Nanobody edits against an IrrE N-terminal-like domain

A single tyrosine sits in a loop of the target site, among helices that offer leucines and isoleucines, with lysines and glutamates around them. The target is an IrrE N-terminal-like domain-containing protein from Bacillota, possibly just one domain of it, and the binder is a 116-residue nanobody. Every structure and binding effect described here is computed, and none has been measured.

Target sequence: MIKNIVVELVKKYKTNCPFALAKELNINITYEPLGQTMGYYTKDFRIKFIHINQHLIKKERIFTCAHELGHAVVHTNVNTPFLKRHTLFSVAKIEREANTFAVELLLPDSTLQEYQEASLYTLADIAGIPKKLAELKKF

Starting nanobody: QVQLVESGGGLVRTGGSLRLSCAASGSDSFALRVKWYRQAPGLQREWIATIGIDGRTDYASSVEGRFTGSRENEETVYLYLNNLEPEDTAVYYCEVRFFIGQGSYWGQGTQVTVSS

Computed backbone of the complex, before any changes:
């Protein structure tokens, strides 16, 4: 499932950094003014882009990159600005999968084991994961 | 590219104080765990302090009560060295682990020399 995809990526490339993984996967990262939009993923022919709002604070930028990397890996041929063609349930599933990917990437089991004294919420906050998404972590 | 800068070392008299800093820049990671080590000539590198990602601090018994670590922000920590003694003379290193990424980073070290 999504967690297994993340575990395989981290094992192969020896990092859970979404920016480093994007580089390893030949995905371009661009920073641009996006107003209220945090980021999005596009694929133009064979070229993959993660677009990140240039005004994000660091924690938001990290989570956004991890989320869009989830689209690049799991939803490779879906251009996320154009999800209007999908049903409401299909859009929710696609976004839940990208959020699950980000949570599993930013909070690997080894980190939870290292900081067993801290709550999942505390670690999620440190990792830049929105509070309501921390419960996507699976054990 | 991550740049890790240690600073604040120097020459002080016995009983003096210094503030060391460990600052990271160029990282896309956030919140760092910092460990301080020191190495006197001819000796093994010695752990002296940990400033955790949640701000908790732990100290080696040799420095507890004299050294105080604090987190300035997600990219910078300080180590306050008080009541310094000649045996505190060493090169001081920070080892940094970011919450995301791989492995640890080491600075080049900052020299602390305590004279009689």
């Amino acid at each position: 499932m999504i967690k297994n995809i993340v575990v395989e990526l981290v094992k192969k490339y020896k990092t859970n950094c979404p920016f480093a993984l994007a580089k390893e996967l030949n995905i371009n990262i661009t920073y641009e003014p996006l107003g209220q939009t945090m980021g999005y993923y596009t694929k133009d022919f064979r070229i993959k882009f993660i677009h990140i709002n240039q005004h994000l604070i660091k924690k938001e930028r990290i989570f956004t990159c991890a989320h869009e990397l989830g689209h690049a890996v799991v939803h490779t041929n879906v251009n996320t600005p154009f999800l209007k063609r999908h049903t409401l349930f299909s859009v929710a599933k696609i976004e839940r999968e990208a959020n699950t990917f980000a949570v599993e990437l930013l909070l690997p089991d080894s980190t939870l084991q290292e900081y067993q004294e801290a709550s999942l919420y505390t670690l999620a906050d440190i990792a830049g994961i929105p509070k309501k998404l921390a419960e996507l972590k699976k054990f | 590219q991550v740049q890790l800068v240690e600073s604040g070392g120097g020459l002080v008299r016995t009983g003096g104080s210094l503030r060391l800093s460990c600052a990271a820049s160029g990282s896309d990671s956030f919140a760092l765990r910092v460990k301080w080590y020191r190495q006197a000539p001819g000796l093994q590198r010695e752990w002296i302090a940990t400033i955790g990602i949640d701000g908790r601090t732990d100290y080696a018994s040799s420095v507890e009560g004299r050294f105080t670590g604090s987190r300035e922000n997600e990219e910078t920590v300080y180590l306050y060295l008080n009541n310094l003694e000649p045996e505190d003379t060493a090169v001081y290193y920070c080892e940094v682990r970011f919450f995301i990424g791989q492995g640890s980073y080491w600075g080049q070290g900052t020299q602390v020399t305590v004279s009689s």

Numbering runs sequentially along each chain, not by an antibody scheme. Each round edits the parent, the best nanobody so far, and is compared with it.

What does p.Asp28Met do in CDR1? Computed binding goes down. Asp28 rests against the target's Phe19, whereas the variant cannot be placed reliably on the target. A long, flexible side chain may fit poorly here, but no new contacts are available to test that idea.

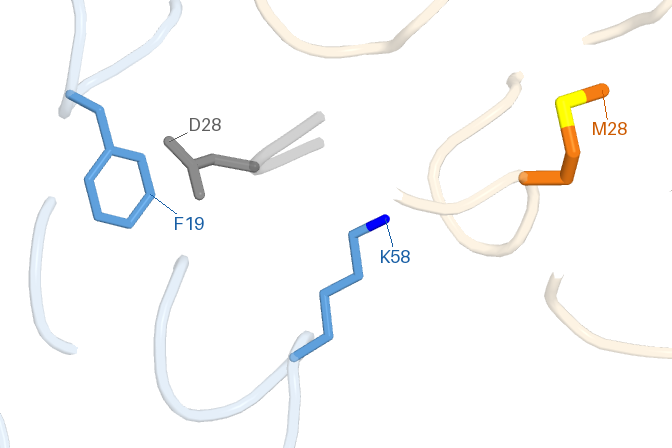
p.Asp28Met, overlaid on the parent's pose near target Phe19 and Lys58, with the old side chain gray, the new one orange and target residues blue. Dashes in these pictures mark polar contacts in a single prediction; some don't hold up in repeat predictions, and the text doesn't count them.

How do p.Ser29Gln in CDR1 and p.Ile100Thr in CDR3 fare together? They are expected to hurt. In the parent, the backbone of Ser29 hydrogen-bonds to target Lys58, and Ile100 nestles against target Asn16, Cys17, Ile62 and Leu106. The variant's placement is uncertain. A smaller, polar threonine could suit that largely greasy patch poorly, though either edit may be responsible.

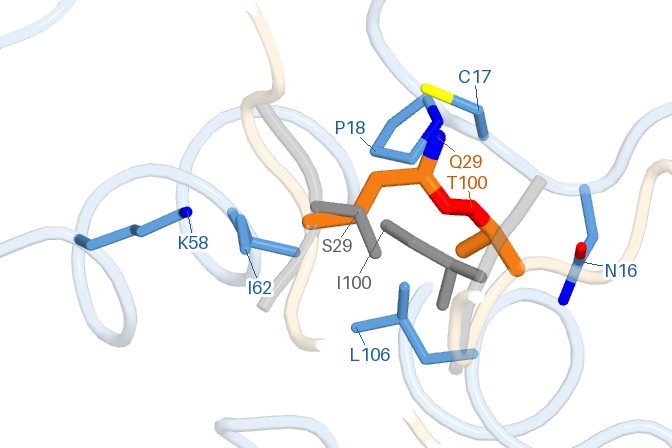
p.Ile100Thr and p.Ser29Gln with target Asn16, Cys17, Pro18, Lys58, Ile62 and Leu106.

What if p.Ile100Thr is paired with p.Arg33Tyr in CDR1? This pair is predicted to be deleterious. Arg33 only grazes target Tyr115 in the parent, and again no dependable binding arrangement emerges. Suspicion falls on the threonine shared by both pairs, although it is not tested alone.

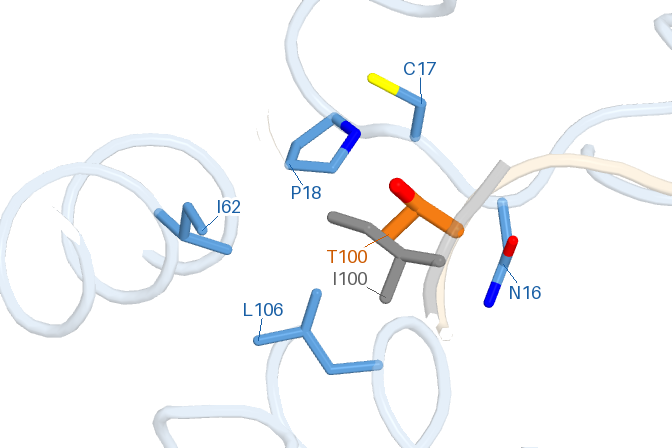
p.Ile100Thr with target Asn16, Cys17, Pro18, Ile62 and Leu106.

What follows from p.Ile53Pro in CDR2 together with p.Ile100Leu? Computed binding goes up sharply, and this variant becomes the parent. Pro53 keeps isoleucine's contact with target Tyr115 and trades Ile126 for Leu123. Leu100 keeps target Asn16, Cys17 and Leu106 and trades Ile62 for Pro18. The binder's Leu32, Arg33 and Asp54 also settle against target Thr111, Tyr115 and Ala118, respectively. Both new residues are nonpolar, and their shapes may seat the loops better, but the credit cannot be divided.

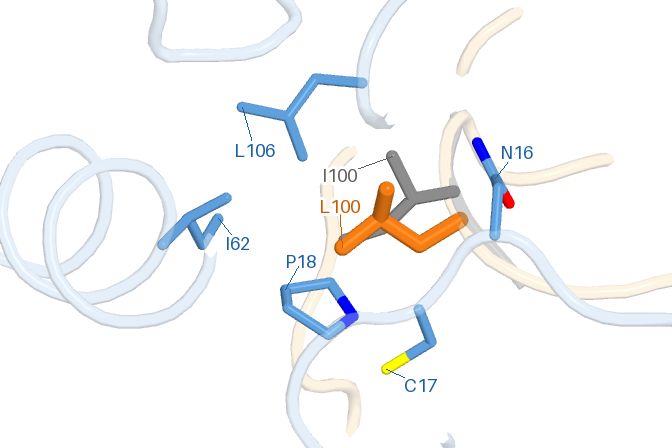
p.Ile100Leu with target Asn16, Cys17, Pro18, Ile62 and Leu106.

What is the effect of p.Phe30Leu in CDR1 with p.Phe99Leu in CDR3? The pair is predicted to be neutral, so the parent stays. Position 30 keeps target Lys59, Ile62 and Ile126 and exchanges Lys58 for Ala127. Position 99 retains its backbone hydrogen bond to target Asn16 and its contact with Ala127, but lets go of Thr111, Leu123 and Ile126. Rearranged hydrogen bonds from CDR1 to target Lys58 and Arg61 may offset the lost packing.

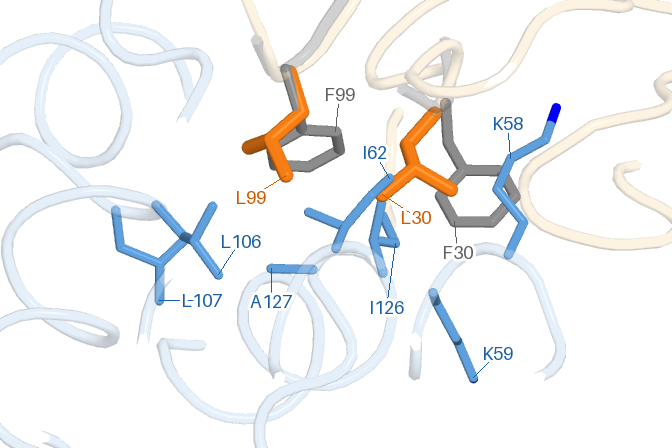
p.Phe99Leu and p.Phe30Leu with target Lys58, Lys59, Ile62, Leu106, Leu107, Ile126 and Ala127.

And p.Phe99Ile alone? It is expected to enhance affinity and is carried forward. Ile99 keeps the backbone bond to target Asn16 and touches Thr111, Ile126 and Ala127, giving up only Leu123. Elsewhere, the binder's Arg56 leaves target Glu117, and Leu100 leaves Asn16 and Pro18. Contacts lost do not explain a gain, but a compact, beta-branched side chain may fit this hydrophobic surface more comfortably than a ring.

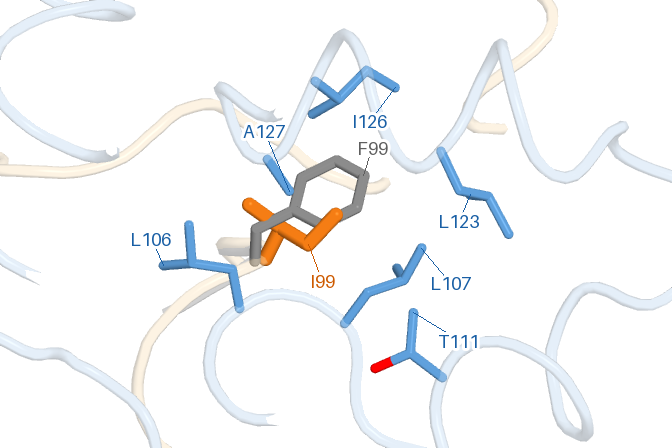
p.Phe99Ile with target Leu106, Leu107, Thr111, Leu123, Ile126 and Ala127.

Where does p.Pro53Phe lead? The variant is far inferior by the score. Phenylalanine retains proline's contacts with target Tyr115 and Leu123 and adds Ala118, Thr122 and Ile126, while the binder's framework Glu74 loses target Lys59. Touching more residues need not mean fitting better: the ring may crowd the site, or CDR2 may miss proline's rigidity.

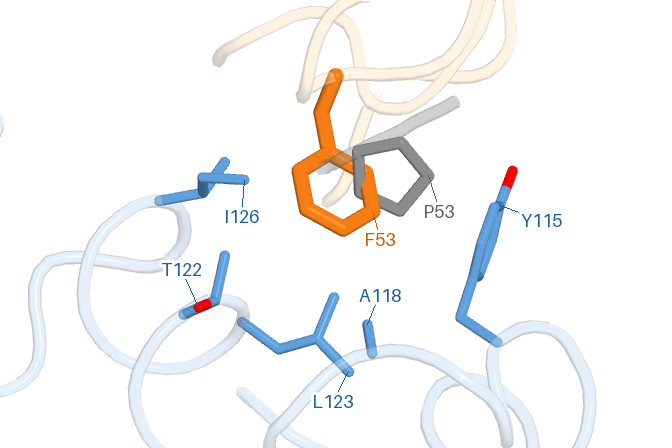
p.Pro53Phe with target Tyr115, Ala118, Thr122, Leu123 and Ile126.

What does p.Phe30Gln do? It is expected to reduce affinity. Phe30 spans target Lys58, Lys59, Ile62 and Ile126, whereas glutamine reaches only Lys59, although the binder's Leu100 picks up Ile62. A polar amide is probably a poor cover for isoleucines and the hydrocarbon stems of lysines.

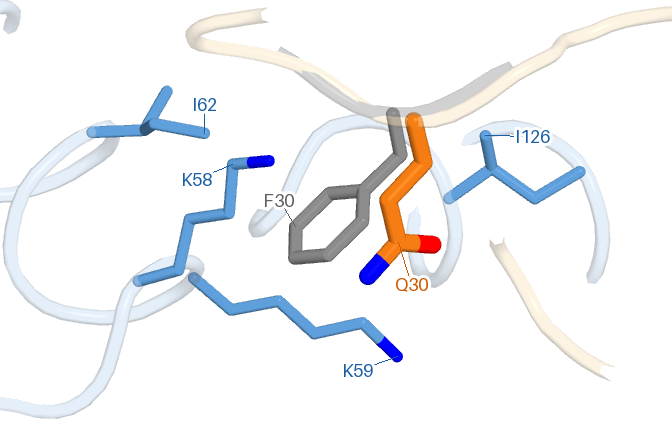
p.Phe30Gln with target Lys58, Lys59, Ile62 and Ile126.

How does p.Asp28Val compare? Computed binding is about unchanged, and the edit is not kept. Valine leans on target Phe19 just as aspartate does, so the charge seems dispensable. Given the methionine result on an earlier parent, a short side chain may be what matters.

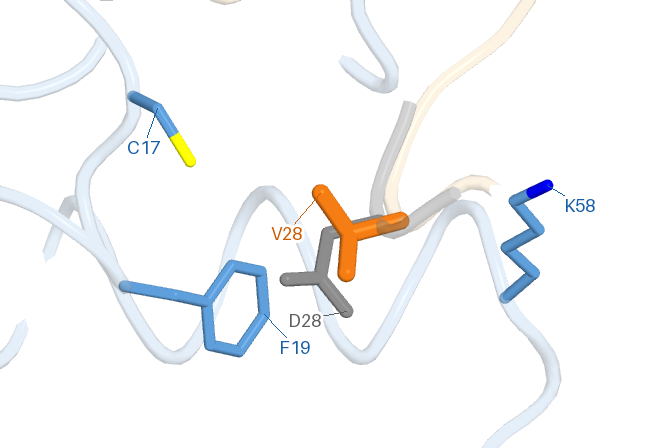
p.Asp28Val with target Cys17, Phe19 and Lys58.

What happens with p.Gly101Tyr in CDR3? It is predicted to be deleterious. Glycine's backbone hydrogen-bonds to target Asn16, but tyrosine only brushes Asn16 and Cys17, and the binder's Gln102 slips off target Lys14. The large ring may be awkward beside this target loop, with little new packing in return.

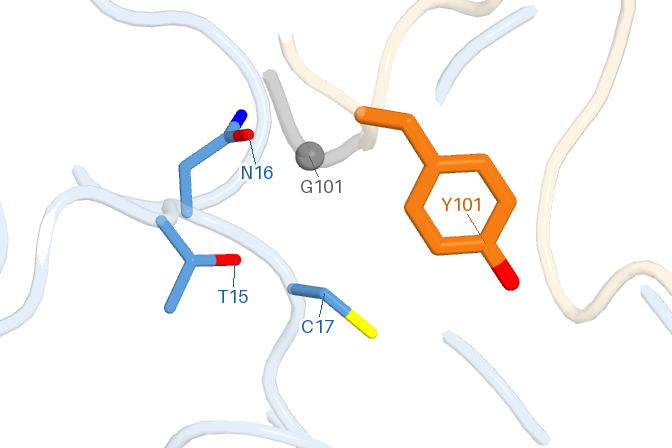
p.Gly101Tyr with target Thr15, Asn16 and Cys17.

What comes of p.Arg97Lys with p.Leu100Phe, both in CDR3? Computed binding goes down. Arginine's salt bridge to target Glu114 disappears, and the lysine lies against Tyr115 instead. Phe100 adds target Ile62 and Ala127 to leucine's contacts with Cys17 and Leu106. The cost could come from the missing bridge, an oversized ring, or both.

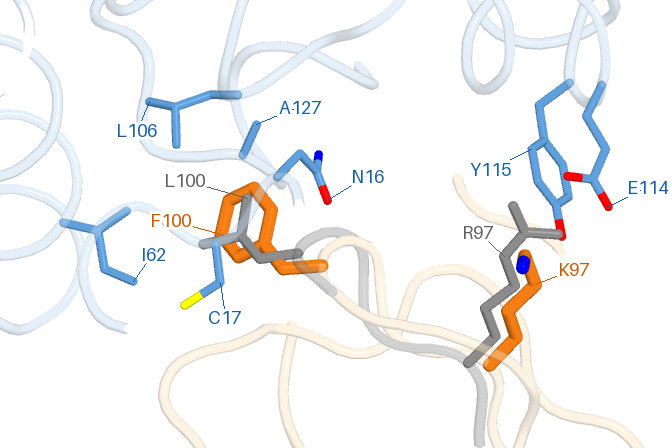
p.Leu100Phe and p.Arg97Lys with target Asn16, Cys17, Ile62, Leu106, Glu114, Tyr115 and Ala127.

How does p.Asp54Leu fare in CDR2? It is expected to hurt considerably. Aspartate touches target Ala118, and leucine extends to Thr122 as well, while the binder's Glu74 again parts from target Lys59. A bulkier, wholly nonpolar residue may shift the binder at this edge, though the contacts hardly account for so large a drop.

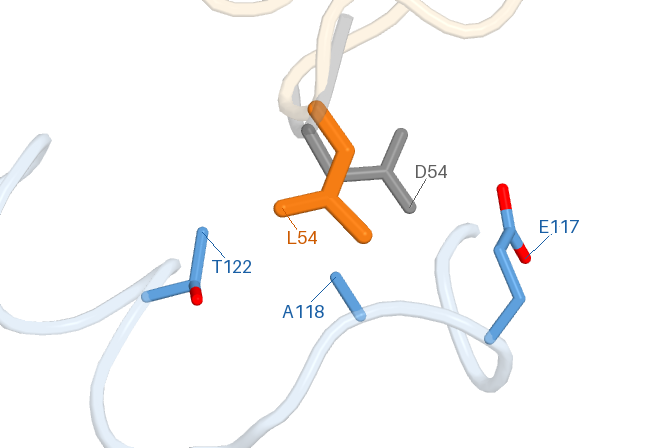
p.Asp54Leu with target Glu117, Ala118 and Thr122.

What about p.Ala31Ile in CDR1? It is predicted to be beneficial and joins the parent. Alanine and isoleucine both make only glancing contact with target Ile126, so the interface offers no explanation. The larger side chain might steady CDR1 from within the nanobody.

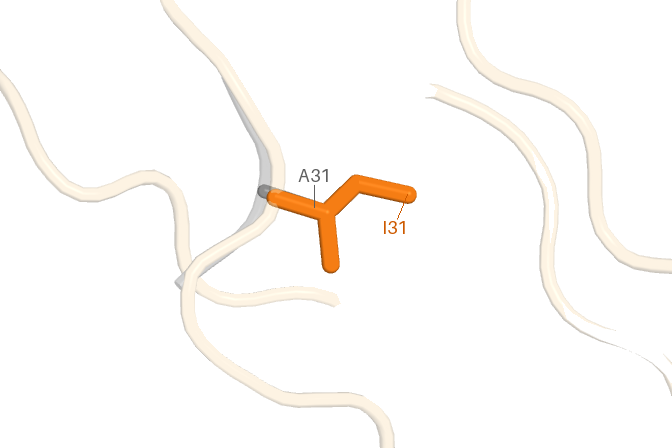
p.Ala31Ile, with no target residue close enough to be drawn.

What do p.Arg97His and p.Leu100Asn do together? They are expected to reduce affinity greatly. Histidine forms no salt bridge and just skims target Glu114 and Tyr115. Leucine, which in this parent sits against target Cys17, Ile62 and Leu106, gives way to an asparagine that scarcely meets Asn16 and Cys17. The binder's Gly101 also loses its bond to Asn16. As with threonine, a polar residue at position 100 is a plausible cause, but the edits are not separated.

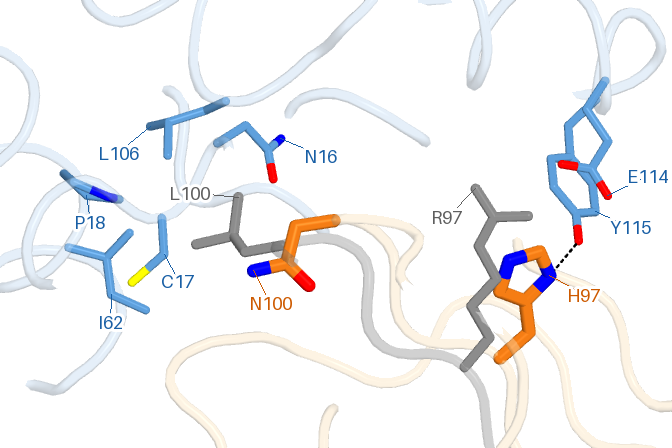
p.Leu100Asn and p.Arg97His with target Asn16, Cys17, Pro18, Ile62, Leu106, Glu114 and Tyr115.

What if p.Arg97Lys comes with p.Gly101Leu? The variant is about level by the score, and the parent stands. Lys97 makes no bridge to target Glu114, Leu101 lacks glycine's bond to Asn16 or any lasting contact, and the binder's Gln102 leaves target Lys14, while Pro53 gains Ala118. These polar links therefore appear expendable here. That points toward the rings at positions 100 and 101 as the earlier liabilities, without proving it.

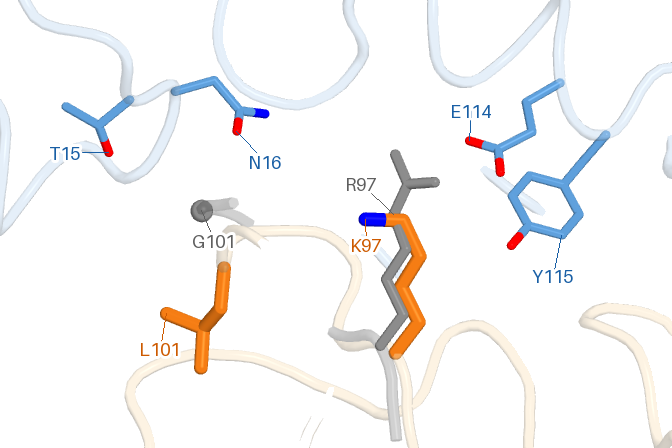
p.Arg97Lys and p.Gly101Leu with target Thr15, Asn16, Glu114 and Tyr115.

How does p.Asp54Thr turn out? It is predicted to be neutral and is not adopted. Threonine keeps aspartate's contact with target Ala118, which the binder's Pro53 now also touches. Set beside leucine, this suggests that position 54 needs a small or polar side chain more than a negative charge.

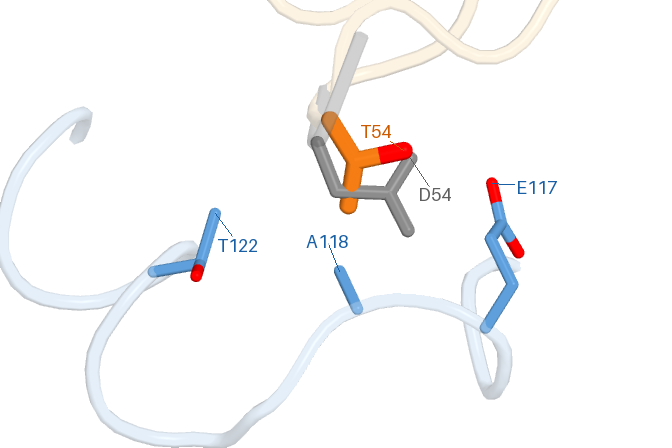
p.Asp54Thr with target Glu117, Ala118 and Thr122.

The best design overall carries p.Ala31Ile, p.Ile53Pro, p.Phe99Ile and p.Ile100Leu. It is far superior to the starting nanobody by the score, and its interface is modelled with confidence.

Final nanobody: QVQLVESGGGLVRTGGSLRLSCAASGSDSFILRVKWYRQAPGLQREWIATIGPDGRTDYASSVEGRFTGSRENEETVYLYLNNLEPEDTAVYYCEVRFILGQGSYWGQGTQVTVSS

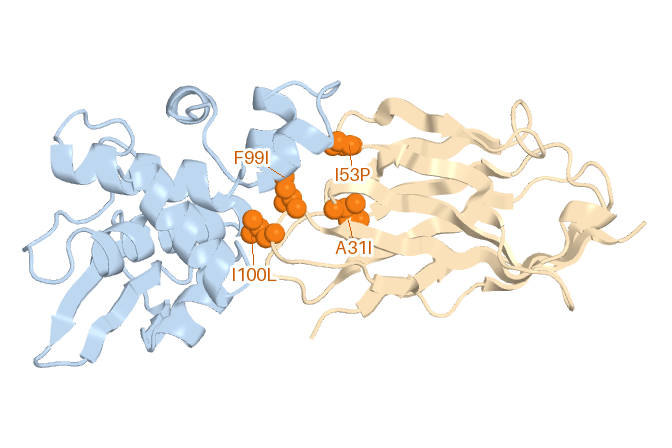
The whole final complex, with the target pale blue, the binder pale orange and side chains that differ from the start as orange spheres.

For this target, the predictions favor well-fitted hydrophobic side chains at the core of the interface. In CDR3, that means isoleucine at position 99 against target Ile126 and Ala127, and leucine at 100 against Cys17, Ile62 and Leu106. Position 30 appears to need a nonpolar residue such as phenylalanine over target Lys59, Ile62 and Ile126, and position 53 a compact one, best represented by proline, against Tyr115 and Leu123. Isoleucine is preferred to alanine at 31, for reasons the contacts leave open.

Around this core, the model pairs the binder's Arg56, Glu74, Glu75 and Arg97 with target Glu117, Lys59, Lys58 and Glu114, respectively. Only Arg97 is edited, and its bridge seems dispensable in at least one combination. The predictions favor short side chains at 28 and small polar ones at 54. They argue against methionine at 28, glutamine at 30, phenylalanine at 53, leucine at 54 and tyrosine at 101, and, on the weaker evidence of paired edits, against polar or aromatic residues at 100.